Biochemist: Which surface does the nanobody cover on this XRE family transcriptional regulator from Comamonadaceae?

The target sequence is MDNLKTRILGMKTEERDQLASSAGTTRGLLNQIAFGGKQIELGLADCFVALLPGLTLDGIPLTERARRQAKVRASAKRRRPAVAEAEQGV

The starting nanobody is QVQLQESGGGLVQAGGSLRLSCAVSGSISSIVRLDWYRQAPGKQRELVASLLVLLPPYYADSVKGRFTITRDNAKNTVYLQMNSLKPEDTAVYYCHALRLDRDGGNRFIGYWGQGTQVTVSS

Co-folded model of the target and the binder:
């Protein structure tokens, strides 16, 4: 099972702190996701997808608003990447 | 600004080993993830191995037990040790760095090296 909750549950305290810092959130919020059933908005969800290899939005507990936003984004066939590409020489 | 330069690719017989290196320079302190990807001809680029700082390495299922990603912080270099190589490992291998830019609302920026060819003959 490859979802955000199980990934967090498998982390030590220091690993959760690093993940939280990199995603711009707190270890407390990670604990709320893993143990408290906290749902998150699409902006933070995109950060976790960028940081954790193998994770997709389907594995993230999204708010109803975020779920709707994700559906709209997918239907538009236009993706707004969470990861910007560094400018490359052509 | 992050620069990545891969080396160590080449031709090797099936069952052999290679070690890839990726020299990392520039804004190193803001790098949050270092990866190796590969791309075989006619296929999409795929993640092979990843190091998120302080987390255990991540590996694609196809390489688990055969490949090992490591980092030497003193040399700012990331390695991919590839053992028990198979013809299906033939690809261009790319080093990738994910940088967190806090100055623009915590944006992630990806940087790619130019790639190094690995060819595994049967």
């Amino acid at each position: 099972m490859d979802n955000l909750k199980t990934r967090i549950l498998g982390m030590k305290t220091e690993e959760r702190d690093q993940l939280a810092s990199s995603a711009g959130t707190t270890r407390g919020l990670l604990n709320q996701i893993a143990f408290g059933g906290k749902q998150i908005e699409l902006g933070l969800a995109d950060c976790f997808v960028a940081l954790l290899p193998g994770l997709t939005l389907d594995g993230i507990p999204l708010t109803e608003r975020a779920r709707r936003q994700a559906k709209v984004r997918a239907s538009a066939k236009r993706r707004r990447p969470a990861v910007a590409e560094a400018e490359q020489g052509v | 600004q992050v620069q990545l330069q891969e080396s160590g690719g080449g031709l090797v017989q099936a069952g052999g080993s290679l070690r890839l290196s990726c020299a990392v320079s520039g804004s190193i302190s803001s790098i949050v993830r270092l990866d190796w990807y590969r791309q075989a001809p006619g296929k999409q680029r795929e993640l092979v191995a990843s190091l998120l700082v302080l987390l255990p390495p991540y590996y694609a299922d196809s390489v688990k037990g055969r490949f090992t990603i490591t980092r030497d912080n003193a040399k700012n270099t990331v390695y991919l040790q590839m053992n028990s190589l198979k013809p299906e490992d033939t690809a261009v291998y790319y080093c990738h760095a994910l940088r967190l830019d806090r100055d623009g609302g915590n944006r992630f920026i990806g940087y790619w090296g130019q790639g190094t060819q690995v060819t595994v003959s049967s």

Structural biologist: Numbering runs sequentially along each chain. The binder's CDR2 lies against target M11, E15 and Q18, while CDR1 meets target A50, L51 and P53. CDR3 reaches target S21, S22, C47 and the C-terminal tail around V83 to A86. All structures and outcomes here are computed, not measured in an assay.

Biochemist: Each step builds on the best design so far. What does R33I/R102I, in CDR1 and CDR3, do?

Structural biologist: It is predicted to weaken binding greatly. Binder R33 normally hydrogen-bonds to the backbone of target A50 and rests on P53, while binder R102 bonds to target S21. Isoleucine side chains cannot donate those bonds, a plausible cost, though the variant has no reliable pose to inspect.

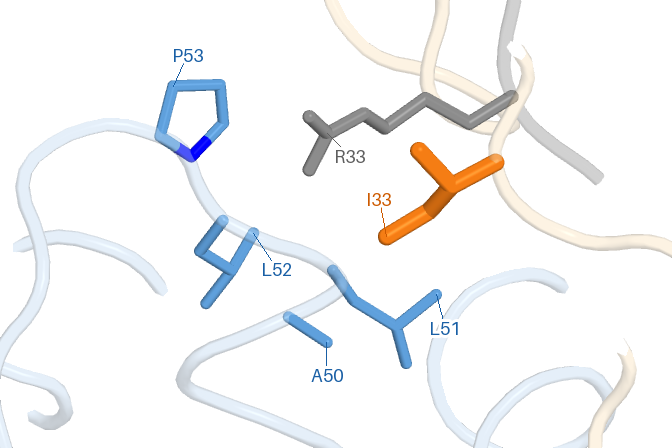
R33I near target A50, L51 and P53, with the old side chain gray, the new one orange and target residues blue. These views use one predicted model apiece and draw its polar contacts as dashes; the text counts only contacts that most of the models share.

Biochemist: And V32F/L54P, in CDR1 and CDR2?

Structural biologist: That pair is computed to be very unfavorable. Binder V32 contacts target L51, and binder L54 contacts target Q18. Phenylalanine adds bulk and proline restricts the backbone, but with the placement uncertain, neither can be singled out.

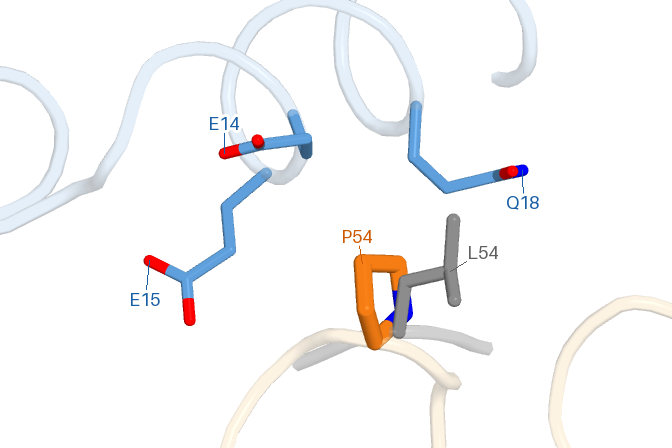
L54P beside target E14, E15 and Q18.

Biochemist: What about V32I/L52E, in the same loops?

Structural biologist: It is predicted to be severely damaging, again without a dependable pose. Binder L52 grazes target L51 and L52, so glutamate may put a charge in greasy surroundings. The extra carbon at binder position 32 could also matter.

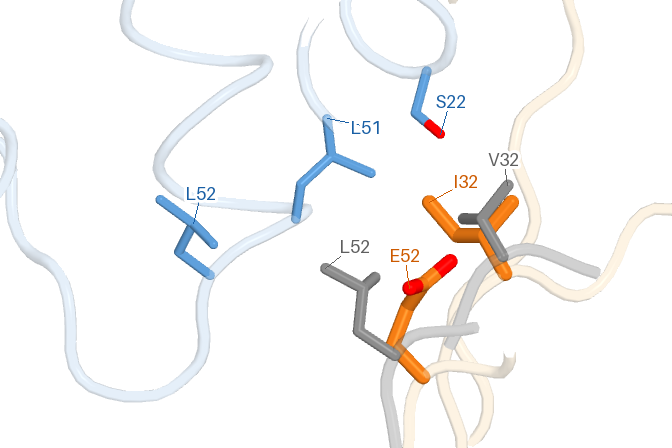
V32I/L52E with target S22, L51 and L52.

Biochemist: How does R33V fare with S50F in CDR2?

Structural biologist: Binding is predicted to weaken sharply. Valine lacks the reach and donor groups that binder R33 uses at target A50, and phenylalanine is far larger than binder S50, which only brushes target P53. No clear pose emerges to separate these possibilities.

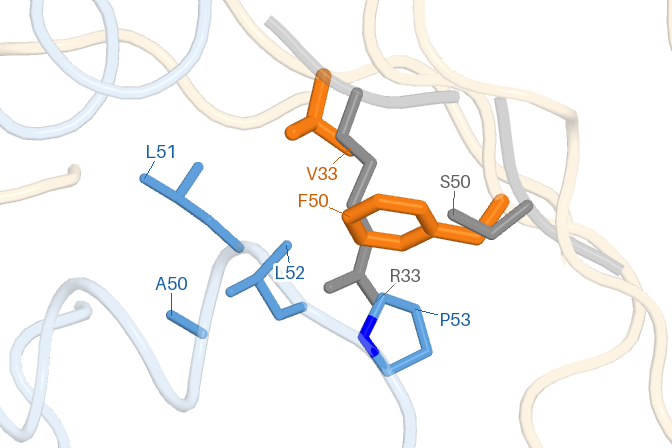
R33V/S50F near target A50, L51 and P53.

Biochemist: What comes of L100V/Y111D in CDR3?

Structural biologist: The pair is computed to be unfavorable. Binder L100 lies on target S22 and binder Y111 on target A86. Both replacements shrink the side chain and might sacrifice that packing, though the new arrangement is uncertain. The starting design still stands.

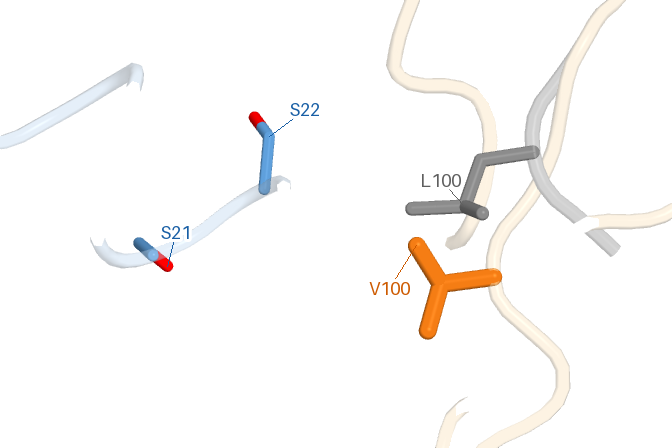
L100V beside target S21 and S22.

Biochemist: And R33K with N106H in CDR3?

Structural biologist: This step is predicted to strengthen binding, and both replacements carry forward. Binder K33 gives up the bond to target A50 but lies against L51 and P53, suiting lysine's long hydrocarbon stem. Binder N106 only skims target G24, whereas histidine bonds to the backbone of target P81 and packs against P81, V83 and A84.

Binder R107 also gains backbone contacts at target S21 and S22, through hydrogen bonds, and meets C47. Meanwhile, binder V32, L100 and R102 lose contacts. With so much rearranging, the credit stays shared.

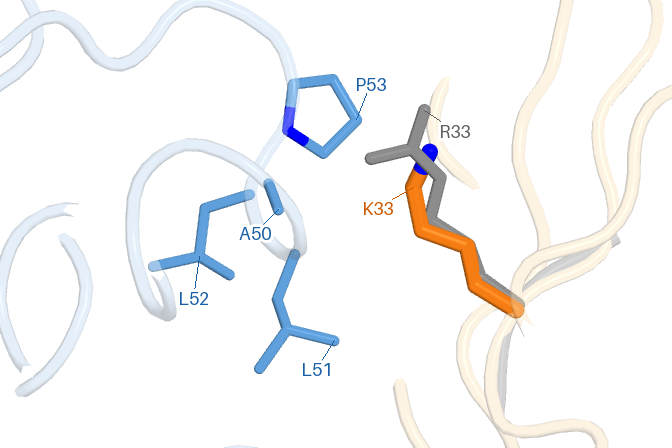
R33K with target A50, L51 and P53.

Biochemist: What follows from L55M/L98I/R107M, across CDR2 and CDR3?

Structural biologist: A large weakening of binding is predicted. Binder L55 covers target M11 and E15, and binder L98 covers target A50 and V83. Those replacements stay hydrophobic, while methionine at 107 cannot make arginine's side-chain bonds to target S21 and S22. That is one candidate cause, but no trustworthy pose supports it.

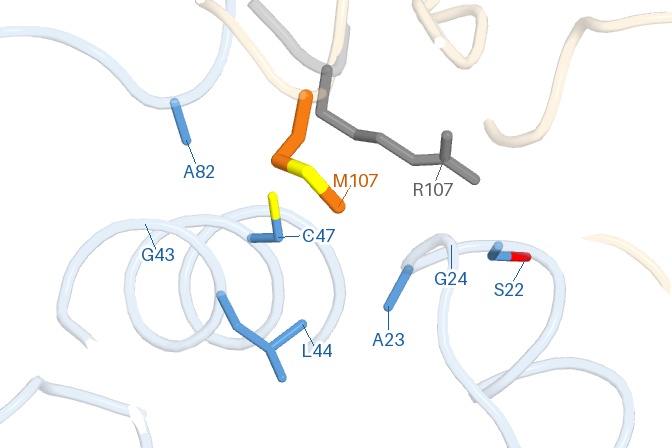
R107M near target S22, G24, C47 and A82.

Biochemist: And two tyrosines, L54Y/R107Y?

Structural biologist: They are predicted to be highly damaging. Binder Y54 keeps leucine's contact with target Q18, but binder Y107 loses the bonds to target S21, S22 and A82 and scarcely reaches C47. Binder H106 also stops packing on target P81. The lost bonds suggest that arginine suits this spot better.

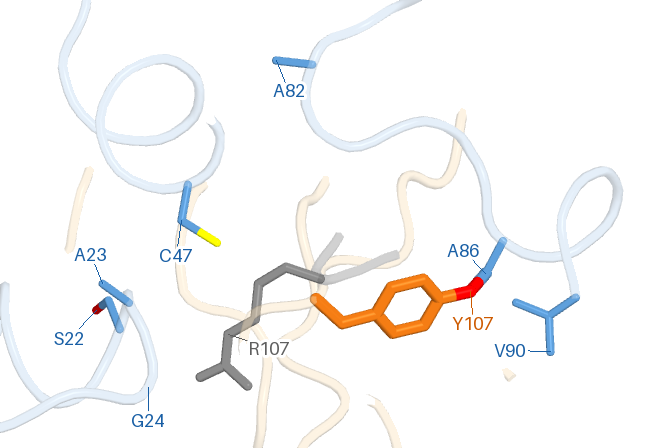
R107Y near target S22, C47 and A82.

Biochemist: How about L52M/L55F/G105R, in CDR2 and CDR3?

Structural biologist: The combination is computed to be favorable and becomes the best design so far. Binder M52 settles against target L51, which leucine only grazes. Binder F55 keeps target M11 and E15 and adds Q18. A flexible methionine and a broad ring may fill this surface more fully. Binder R105, like glycine, hardly touches target P81, so its contacts explain little.

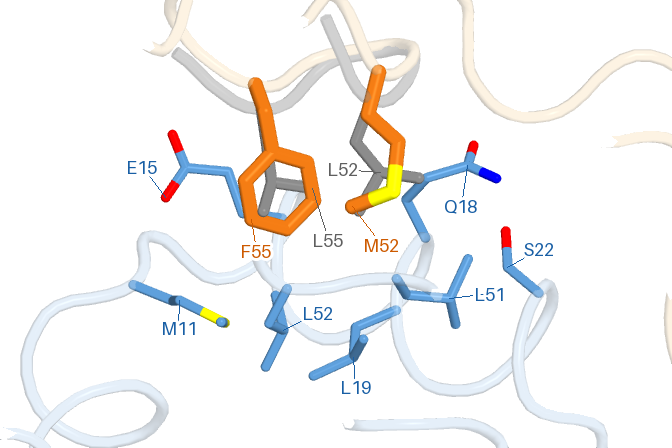
L52M/L55F with target M11, E15, Q18 and L51.

Biochemist: What does L100R/F108L do in CDR3?

Structural biologist: It is predicted to be advantageous, so both are kept. Binder L100 by now only brushes target S22, while arginine packs there and bonds to the backbone of S21. Binder L108 covers less than phenylalanine, retaining target C47, L51 and a backbone bond to A84 but releasing S22, A50, A82 and V83.

Binder H106 moves from target P81 to T25 and bonds to the backbones of A23 and G24. The smaller residue at 108 may let the loop reseat, although R100 could contribute too.

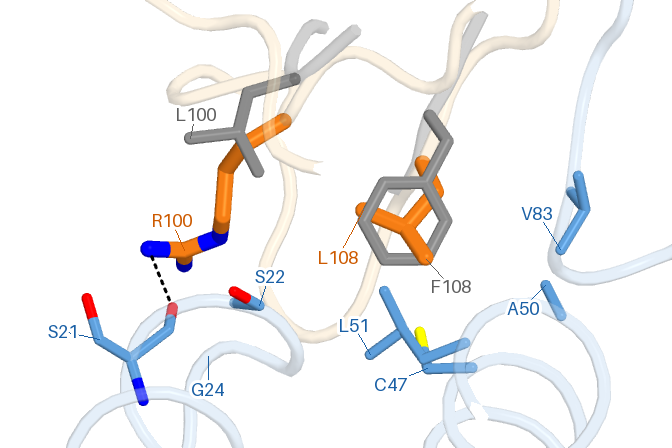
L100R/F108L with target S21, S22, C47 and L51.

Biochemist: And V53N/L54A in CDR2?

Structural biologist: Binding is predicted to strengthen, and the pair joins the best design so far. Binder N53 meets target Q18, as valine does. Binder L54 at this stage contacts target E14, whereas alanine reaches E14, E15 and Q18. Perhaps a small side chain lets the loop approach the helix, while asparagine suits its polar face.

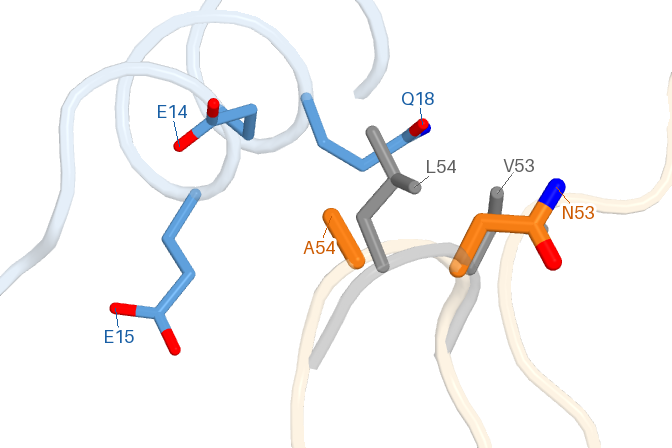
V53N/L54A beside target E14, E15 and Q18.

Biochemist: What happens with F55L/G110N, in CDR2 and CDR3?

Structural biologist: That step is predicted to weaken binding. Returning to leucine at binder position 55 loses target M11, and binder A54 loses target E15. Binder G110 has no stable contact, while asparagine bonds to target A84, E85 and A86. However, binder H106 swings from target A23 and G24 back to P81. The added tail contacts apparently fail to compensate.

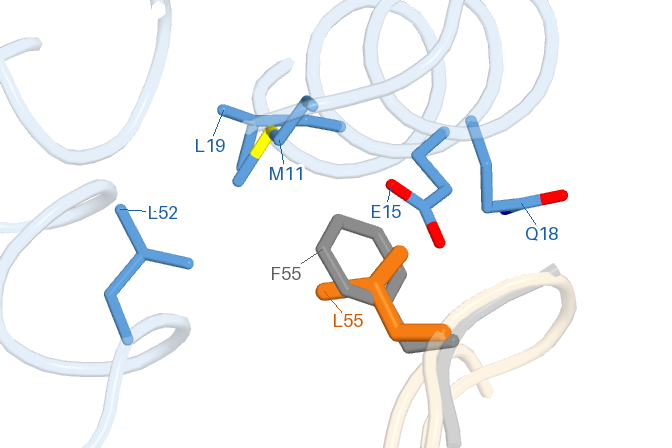
F55L near target M11, E15 and Q18.

Biochemist: And K33I/R100Y, in CDR1 and CDR3?

Structural biologist: It is computed to be strongly unfavorable. Binder I33 keeps target L51 but loses P53, and binder Y100 sits on target G24 instead of S22. The whole nanobody shifts, pulling binder M52 off target L19 and L51, and binder A54 off target E15. Either replacement could drive that movement.

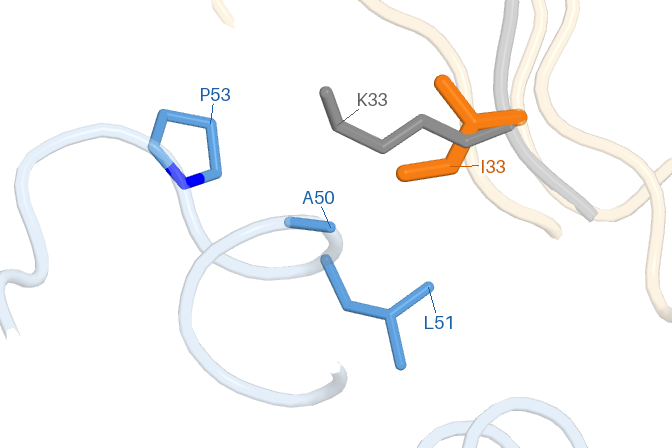
K33I near target A50, L51 and P53.

Biochemist: What about S50N/G110K, in CDR2 and CDR3?

Structural biologist: The pair is predicted to be damaging. Binder N50, like serine, makes only glancing contact near target P53. Binder K110 adds packing on target V83 and E85 and backbone bonds to A84 and A86. Yet binder K33 loses target P53, and binder H106 again trades target A23 and G24 for P81. As with N110, engaging the tail may draw CDR3 out of position.

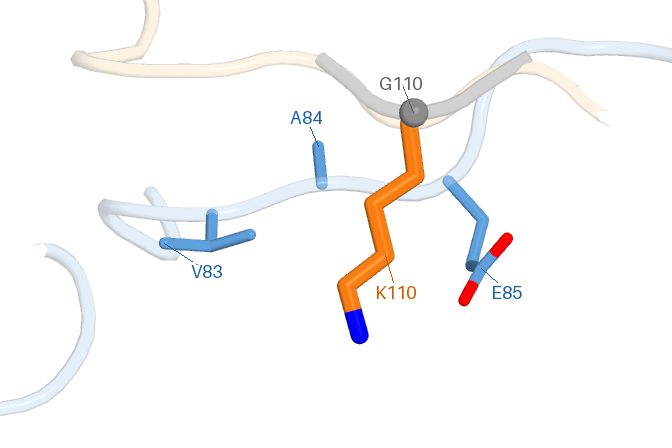
G110K beside target V83, A84 and E85.

Biochemist: How does N53S/P56H/L108Y, in those same loops, fare?

Structural biologist: Binding is predicted to weaken substantially. Binder S53 retains target Q18, and binder H56 skims target K12 as well as the E15 that proline brushes. Binder Y108 keeps target C47 and L51, adds A50, A82 and V83, and bonds to the backbone of S22. But binder H106 loses target A23 and G24, and binder M52 loses target L19. The ring may displace its neighbors, though its effect is not isolated.

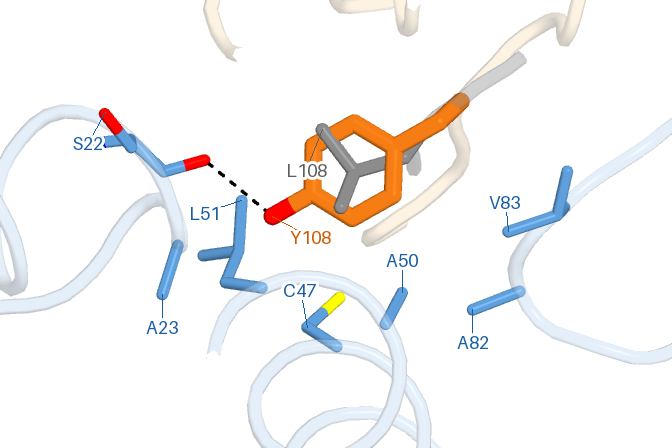
L108Y with target S22, C47, A50, L51 and V83.

Biochemist: And F55R/R100Q, in CDR2 and CDR3?

Structural biologist: It is predicted to be very damaging, and the nanobody's placement becomes uncertain. Arginine replaces the binder ring covering target M11, E15 and Q18, while glutamine shortens and neutralizes the binder side chain on target S22. Lost packing at either site could be responsible.

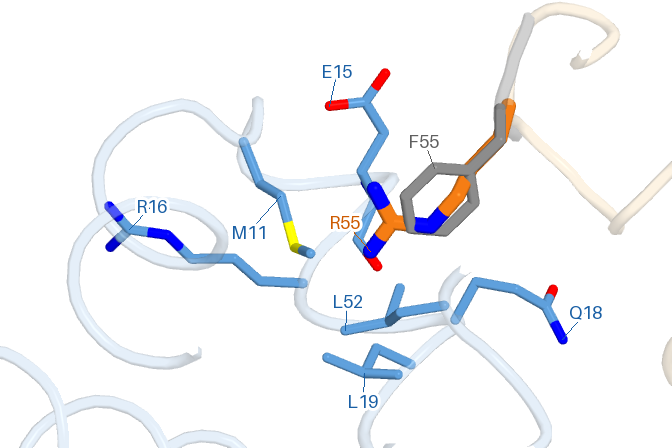
F55R, laid onto the earlier design's pose, near target M11, E15 and Q18.

Biochemist: Which design is best overall?

Structural biologist: The one carrying R33K/L52M/V53N/L54A/L55F/L100R/G105R/N106H/F108L. It is predicted to bind far more strongly than the start, with a confidently modelled interface.

Its sequence is QVQLQESGGGLVQAGGSLRLSCAVSGSISSIVKLDWYRQAPGKQRELVASLMNAFPPYYADSVKGRFTITRDNAKNTVYLQMNSLKPEDTAVYYCHALRRDRDGRHRLIGYWGQGTQVTVSS

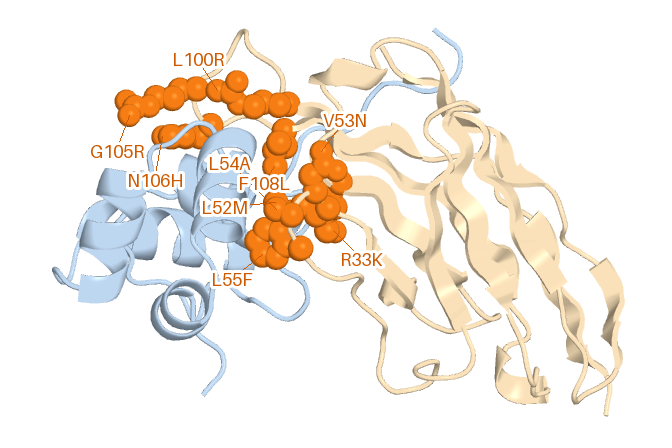
The whole final complex, with the target pale blue, the binder pale orange and side chains that differ from the start as orange spheres.

Biochemist: What does this target want from a binder?

Structural biologist: The predictions favor close coverage of the target helix around E14 to L19, with a small binder residue at 54, an aromatic ring at 55 that also reaches target M11, and asparagine at 53. They favor hydrophobic packing on target L51 from binder M52, L108 and the stem of K33, with binder L47 and Y58 joining K33 on target P53. In CDR3, they favor arginine at 100 against target S22, and histidine at 106 bonding to the backbones of target A23 and G24.

They disfavor designs with branched hydrophobic residues at binder position 33, charge at 52 or 55, or tyrosine at 108. They also favor keeping binder R107 and G110, and avoiding extra tail contacts that cost H106 its bonds to target A23 and G24. Because every step combines replacements, each single-position preference remains an inference.